Target: zinc-binding dehydrogenase family protein from Forsythia ovata

Target sequence: MSVDRNILYLSSYSNKRNGLLEGGKFLQSEFSKSVTGICAYFGFYEVCNPKPGKRVYVSAASGAIGQLVGQFAKLMGCYVVGSAGSEEKVHLLKNKFGFDEAFNYKEEHDLAKALERYFPDGIDIYFENVGGKMLDAVLVNMRLRGRIAVCGMVSQYNLNQREGVKNLMCLIQKRIRMEGFVVYDYYDEYYSKFLQTLLTYVKEGKITYVRHCSRP

Starting binder sequence: REEKRRRFDRLLDRLMRAFARGEDSFVIESEAEELEDALLSAMTVFQIYGMGLDPDEYSTYSTPDAFLVAEFNGMRITVFERNGRFVLRIEYRR

This is the structural model for those sequences.
Amino acid sequence: MSVDRNILYLSSYSNKRNGLLEGGKFLQSEFSKSVTGICAYFGFYEVCNPKPGKRVYVSAASGAIGQLVGQFAKLMGCYVVGSAGSEEKVHLLKNKFGFDEAFNYKEEHDLAKALERYFPDGIDIYFENVGGKMLDAVLVNMRLRGRIAVCGMVSQYNLNQREGVKNLMCLIQKRIRMEGFVVYDYYDEYYSKFLQTLLTYVKEGKITYVRHCSRP
Amino acid sequence: REEKRRRFDRLLDRLMRAFARGEDSFVIESEAEELEDALLSAMTVFQIYGMGLDPDEYSTYSTPDAFLVAEFNGMRITVFERNGRFVLRIEYRR
Repeated sequence: MSVDRNILYLSSYSNKRNGLLEGGKFLQSEFSKSVTGICAYFGFYEVCNPKPGKRVYVSAASGAIGQLVGQFAKLMGCYVVGSAGSEEKVHLLKNKFGFDEAFNYKEEHDLAKALERYFPDGIDIYFENVGGKMLDAVLVNMRLRGRIAVCGMVSQYNLNQREGVKNLMCLIQKRIRMEGFVVYDYYDEYYSKFLQTLLTYVKEGKITYVRHCSRP
Repeated sequence: REEKRRRFDRLLDRLMRAFARGEDSFVIESEAEELEDALLSAMTVFQIYGMGLDPDEYSTYSTPDAFLVAEFNGMRITVFERNGRFVLRIEYRR
């Protein structure tokens, strides 16, 4: 009967989006969802410049941004692989978010070999949220003129000793386009486009949004 | 608009340098004339340093004294008003 709770929630957001202050108030509960949504939208559609048939890898794919990027990529007609840190999250990627393949990166001793296995013809698009060893493994698996959208590098400031990136020569050898982006530059221009796209897909049943169980 | 962008770019540069130096803790403040600019700056800091986290690994809320508080991974981002100006404060402790 009622399967649209996420749709109703998102519609509520759009009705309050005339600027960051509606009626003189900021709704702090929308802060993280606005950031995740617009970053997934801009990072995928504008920075990655996707086309049907592209091979897309998403790290931290069960997180708020990654789950949207994966679904956007599937709707574009891409082949999409995601990684996550638990078998439960891997199950969500494949069975809830429509990823073609998913793997638990904690069970892989050699990330580069794992990515070669899932991408025997190489990676066209990498949506980066992790950095470090994951980025190194992705670099050696990129196709010529592949694109890397750098949204965040959450692993890099959680460590006592930062991990370097060793394979930057791949940028030259494969003419990889690696581009960072920040929501500050494009929020005002793209937020309405994001909401229109998201609301259309949610109404058509093409996008699924799942809250993690430890958060209401 | 160009001045707001330069102020924002300087904020990000200060953050990047603090992390590059390996600082175990720091406090960085930036002022804005408009609340929306302070909030967009806070959203961008959260993007770069918090966005790969699961939702249960960060929190966002308001208080009587702050329009926004975001907490994650030893970082606390606060947006508040002081002396007629809006302040973005970033506190970090490893």

All structures and binding effects below, however plausible, were computed rather than measured.

## Mutant 1: E36H

Judged against the starting design, the E36H mutant's predicted hold on the target was firmer. In the binder's second helix, Glu36 had rested against target Leu21. His36 instead lay against target Tyr187 and hydrogen-bonded to Asp188. A ring that can donate a hydrogen bond probably suited this aromatic and acidic patch better than a carboxylate did. The gain came even though binder Asp37 lost its contacts with target Tyr184. This mutant became the reference.

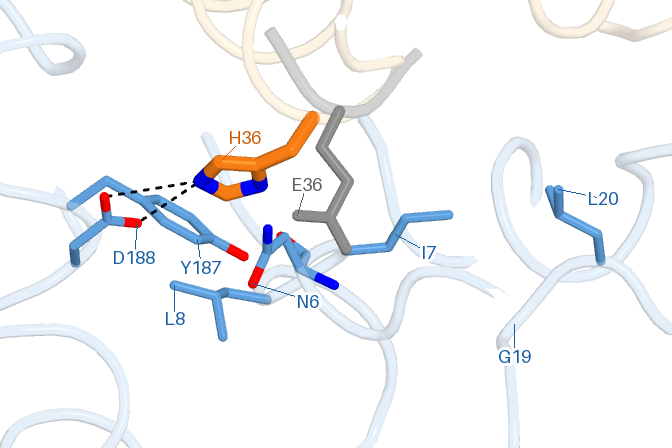
E36H near target Tyr187 and Asp188, with the old side chain in gray, the new one in orange and target residues in blue. Throughout, dashed lines are the polar contacts of just the one model drawn; the discussion ignores those that don't recur across predictions.

## Mutant 2: P55S

On a quick pass, P55S seemed binding-neutral in the prediction. Binder Pro55, in a loop, touched target His212, and serine did the same. Elsewhere, binder Arg5 drew away from target Tyr184, and binder Met43 from Ser34 and Tyr187, at no evident cost. The rigid proline ring appeared dispensable here. The reference stayed as it was.

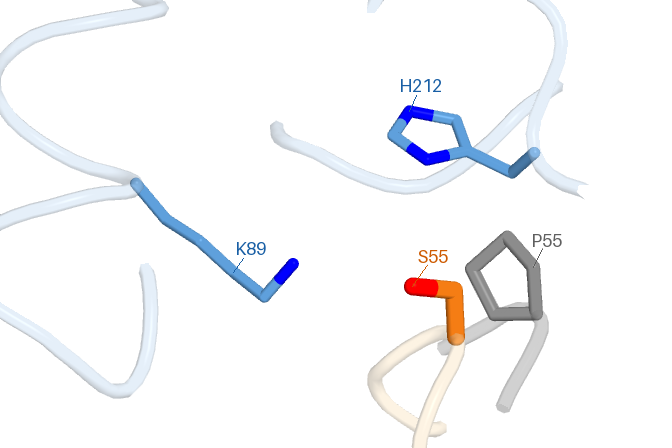
P55S with target Lys89 and His212.

## Mutant 3: T44S

Predicted binding after T44S was stronger. Thr44, in the binder's second helix, had hydrogen-bonded to the backbone of target Tyr184 while pressing against Val182. Serine kept the bond and gave up the Val182 contact. The binder shifted, its Phe8 reached Val182, and its Asp37 regained both the hydrogen bond and the close contact with Tyr184, while Arg5 and Met43 shed some contacts. Removing a methyl group may have let the helix settle more comfortably against this stretch of the target. E36H+T44S became the reference.

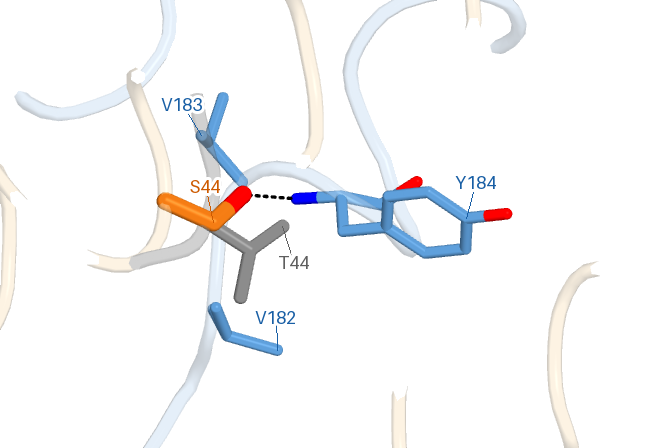
T44S beside target Val182, Val183 and Tyr184.

## Mutant 4: F19M

My read on F19M was probably no real difference in predicted affinity. Phe19, in the binder's first helix, leaned on target Tyr157, and methionine preserved that contact, suggesting that a flexible hydrophobic chain could stand in for the ring. Binder Tyr92 lost its hydrogen bond to target Asn158 without a noticeable penalty. The mutation was not kept.

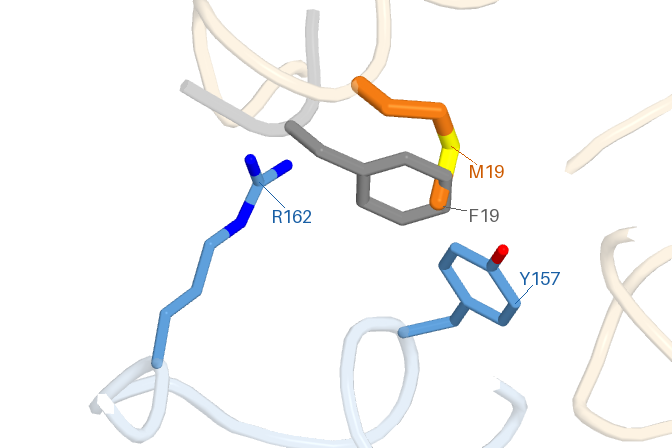
F19M with target Tyr157 and Arg162.

## Mutant 5: P55A

With P55A in place, the modelled binder appeared to match the reference. In the reference's current pose, loop residue Pro55 sat against target Gly63, whereas the smaller alanine only grazed Cys213. Together with the serine result, this suggested that the position contributed little. Proline was retained.

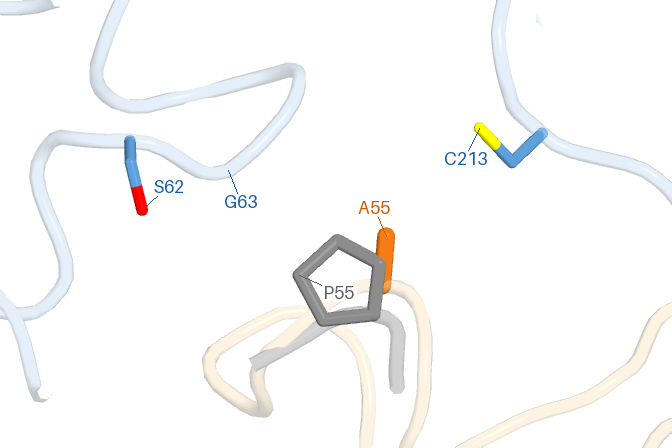
P55A near target Ser62, Gly63 and Cys213.

## Mutant 6: T60A

Judged against the reference, the T60A mutant's computed hold was looser. Thr60, on the binder's second strand, had hydrogen-bonded to target Gln28. Alanine has no hydroxyl, and in a shifted pose it met Gln28 through a backbone-to-backbone bond and nestled against Gln28 and Phe31. Binder Met43 and Phe46 picked up contacts, but Leu39 came away from target Phe26 and Phe31. The hydroxyl may have helped hold the binder in an arrangement that covered both rings. The mutation was dropped.

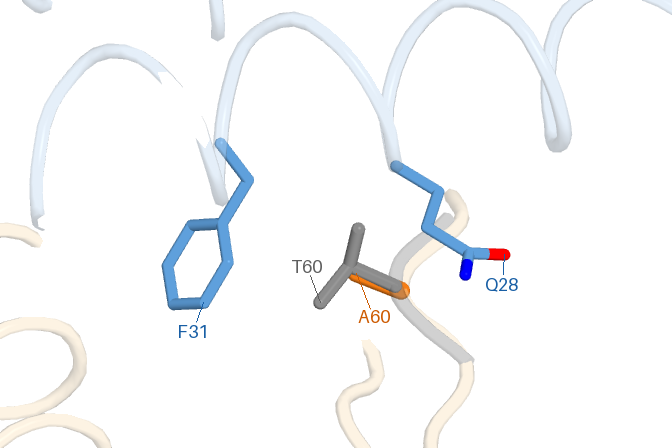
T60A with target Gln28 and Phe31, the old binder laid onto the new pose.

## Mutant 7: S44W

At first look, S44W seemed to hurt predicted binding severely. Binder Ser44's hydrogen bond to the target Tyr184 backbone gave way to an indole lying against Val183, Tyr184 and Tyr187. The binder moved, His36 lost target Tyr187 and Asp188, and Asp37 lost its bond to Tyr184. New contacts from binder Arg1 and Arg5, including an Arg1 salt bridge to target Asp188, did not compensate. The large ring probably wedged the helix out of position. Serine stayed.

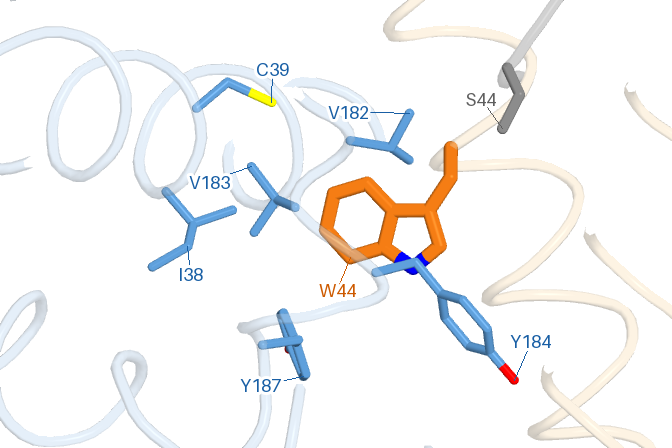
S44W among target Val182, Val183, Tyr184 and Tyr187.

## Mutant 8: Y92W

Computed binding after Y92W was much weaker. Tyr92, on the binder's fifth strand, had touched target Tyr157 and hydrogen-bonded to Asn158. Tryptophan kept only the Tyr157 contact. That bond had also vanished harmlessly with F19M, so its loss alone was an unlikely explanation. More probably the bulkier ring displaced the binder: the pose changed, and despite some new contacts, hydrogen bonds broke from binder Lys4 and Asp37 to target Tyr184 and from His36 to Asp188. The reference was unchanged.

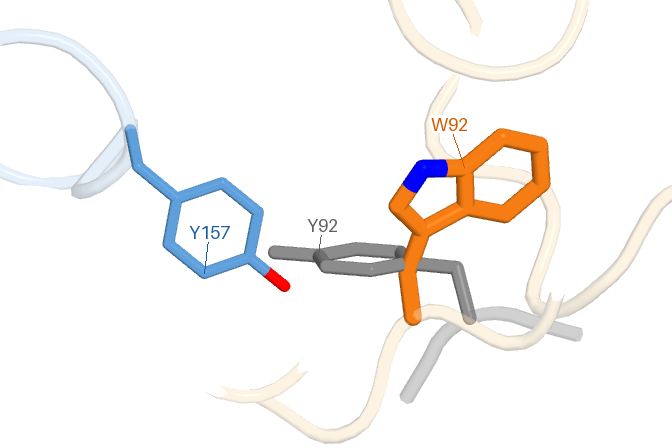
Y92W beside target Tyr157, with the old binder laid onto the new pose.

## Mutant 9: D37F

I read D37F as a probable loss in predicted affinity. Asp37, in the binder's second helix, both touched target Tyr184 and hydrogen-bonded to it. Phenylalanine could offer only the nonpolar contact. As the pose shifted, binder Met43 and Phe46 found new partners, while Leu39 left target Phe26 and Phe31. A short hydrogen-bond acceptor seemed to suit Tyr184 better than a second ring, although the rearrangement may have shared the blame. Aspartate was retained.

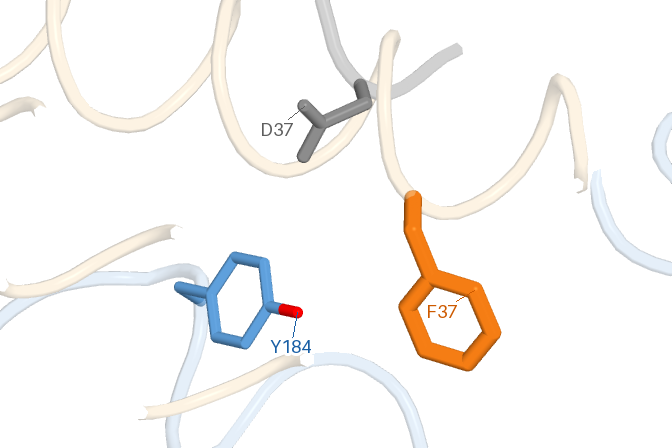
D37F next to target Tyr184.

## Mutant 10: Q47F

With Q47F in place, the binder was predicted to underperform the reference. Gln47 reached from the binder's second helix to target Cys39 and Cys151, hydrogen-bonding to the backbone at Cys151, Phe181 and Val183. Phenylalanine made broader contact, with Val35, Thr36, Cys39, Ile65, Cys151 and Val183, but could form none of those bonds. Binder Met51 also lost touch with target Thr36, and Asp54 eased away from Lys89. Though largely lined with hydrophobic side chains, this pocket apparently needed a polar partner for its backbone groups. Glutamine stayed.

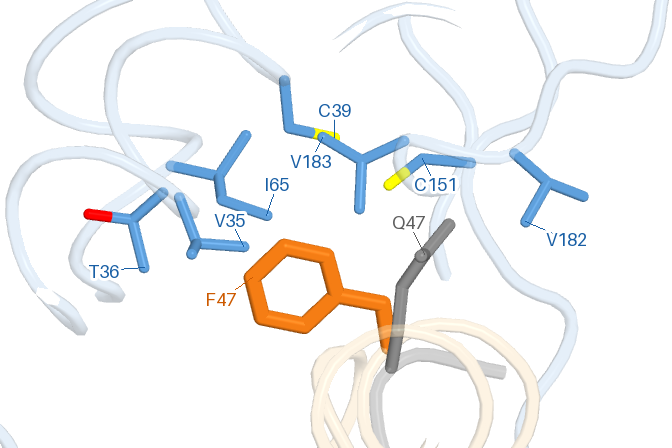
Q47F among target Val35, Thr36, Cys39, Ile65, Cys151 and Val183.

## Mutant 11: S44N

Relative to the reference, the S44N mutant's predicted grip was far looser. Asparagine kept binder Ser44's hydrogen bond to the target Tyr184 backbone, added one to the Val183 backbone and touched Val182. However, binder Asp37 lost Tyr184 and Leu39 lost Phe26, while Ser62 and Phe67 gained contacts with target Gly24 and Leu20. The local bonding did not explain so large a drop, and crowding by the bigger side chain was a plausible cause. The mutation was discarded.

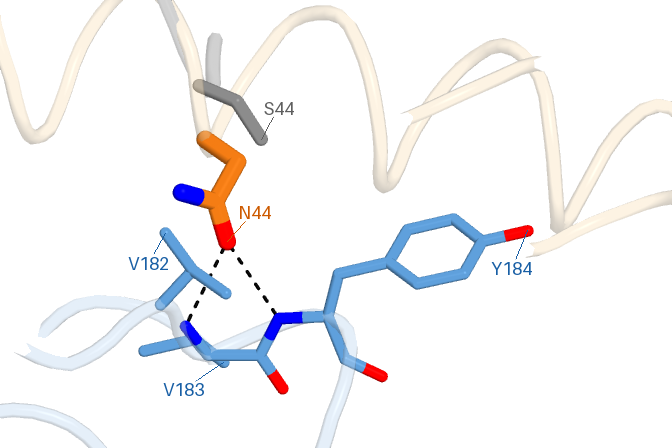
S44N beside target Val182, Val183 and Tyr184.

## Mutant 12: S44V

A quick pass suggested that S44V badly hurt modelled binding. Valine pressed against target Val182, Val183 and Tyr184, but lacked the hydroxyl with which binder Ser44 bonded to the Tyr184 backbone. The pose shifted, binder Asp37 again left Tyr184, and Phe46 and Leu68 replaced Leu39 against target Phe31. Threonine, asparagine, tryptophan and valine had all fared worse than serine, whether or not they could hydrogen-bond, which pointed to size as the shared problem. Serine was kept.

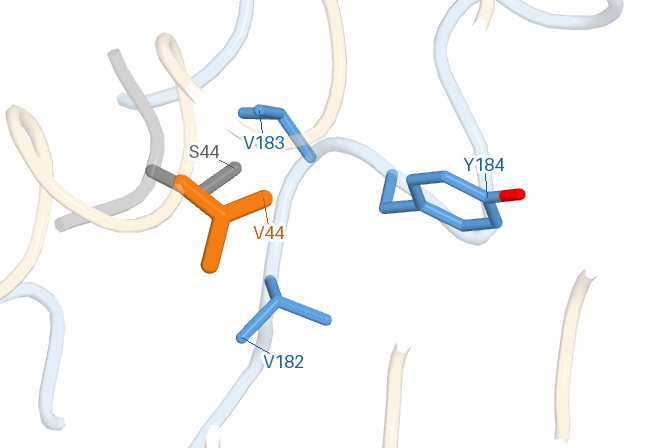
S44V with target Val182, Val183 and Tyr184.

## Mutant 13: D54H

Binding after D54H was predicted to be weaker. Asp54, in a binder loop, had formed a salt bridge with target Lys89 and a hydrogen bond with Ser62. Histidine gave up both and bonded to target Ser214 instead. In the shifted pose, binder Met43 gained contacts, but Phe19 lost target Tyr157 and Asp37 lost Tyr184. The negative charge had probably helped tether the loop beside the lysine. The reference stood.

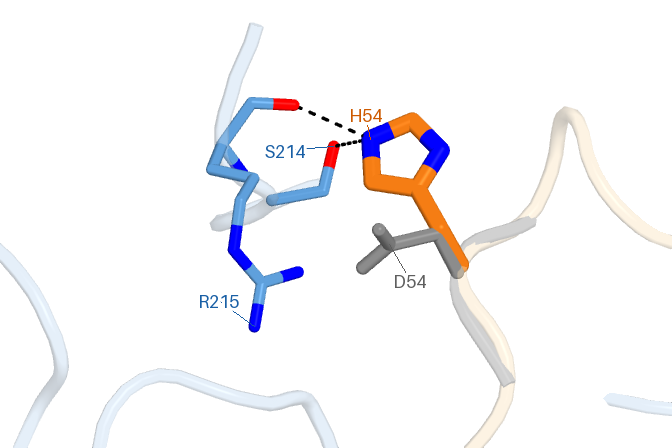
D54H near target Ser214 and Arg215, with the old binder laid onto the new pose.

## Mutant 14: N73G

My reading of N73G was that predicted affinity probably did not change. Binder loop residue Asn73 had rested against target Tyr157 and made a backbone hydrogen bond to it. Glycine scarcely reached that tyrosine. Since binder Phe19, Tyr49, Met75 and Tyr92 also contacted Tyr157 in the reference, the asparagine may have been redundant. The mutation was not carried forward.

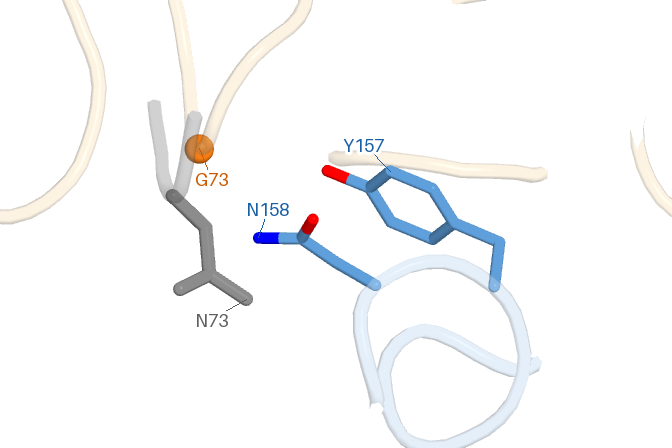
N73G with target Tyr157 and Asn158.

## Mutant 15: N73L

With N73L in place, the binder appeared level with the reference in the prediction. Leucine preserved the backbone hydrogen bond from this binder loop to target Tyr157, while the side-chain contact moved from Tyr157 to Asn158. Asparagine, glycine and leucine all performed alike, suggesting a permissive position. Asparagine was left in place.

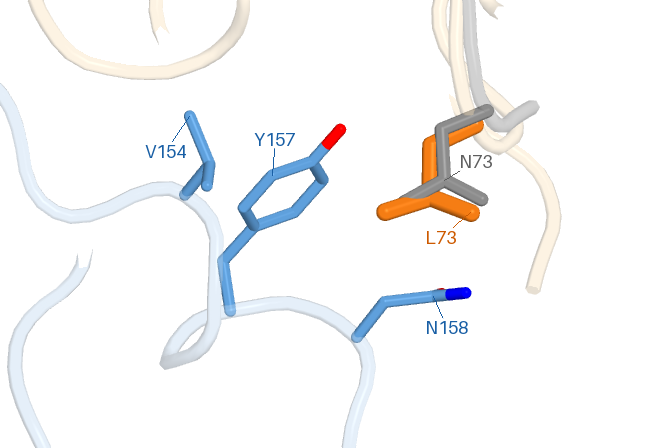
N73L near target Val154, Tyr157 and Asn158.

## The final design and what the predictions favor

The best design was E36H+T44S. It had a confidently modelled interface and was predicted to bind far better than the starting design.

Final binder sequence: REEKRRRFDRLLDRLMRAFARGEDSFVIESEAEELHDALLSAMSVFQIYGMGLDPDEYSTYSTPDAFLVAEFNGMRITVFERNGRFVLRIEYRR

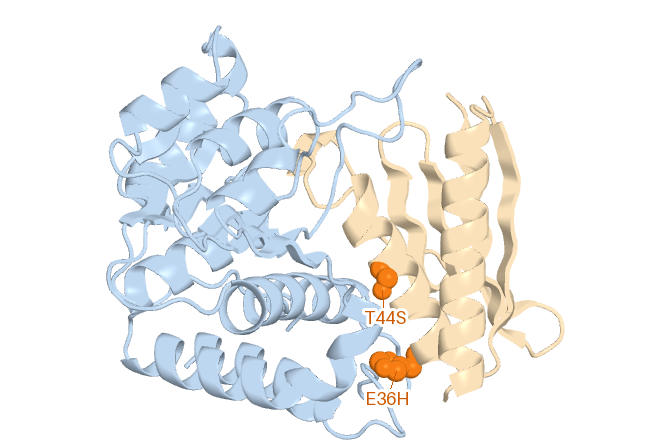
The whole final complex, with the target in pale blue, the binder in pale orange and the side chains that differ from the start as orange spheres.

The binder's second helix carried much of the modelled interface. Along it, the predictions favor histidine at 36 for target Tyr187 and Asp188, aspartate at 37 for Tyr184, a small serine at 44 for the Tyr184 backbone, and glutamine at 47 for the backbone of Cys151, Phe181 and Val183. Hydrophobic binder residues Leu39, Leu40 and Met43 covered target Phe26, Phe31, Val35, Tyr184 and Tyr187, though they were not themselves mutated.

Beyond that helix, the predictions favor a negative charge at binder position 54 facing target Lys89, a hydroxyl at 60 facing Gln28, and tyrosine over tryptophan at 92 beside Tyr157 and Asn158. Binder positions 55 and 73 tolerated the replacements tried, and 19 accepted methionine.

The predictions argue against anything larger than serine at 44, and against trading the polar groups at 37, 47 or 60 for nonpolar ones, even when that adds contacts. Above all, they favor polar side chains sized to meet the target's backbone and polar groups without pushing the rest of the binder out of place.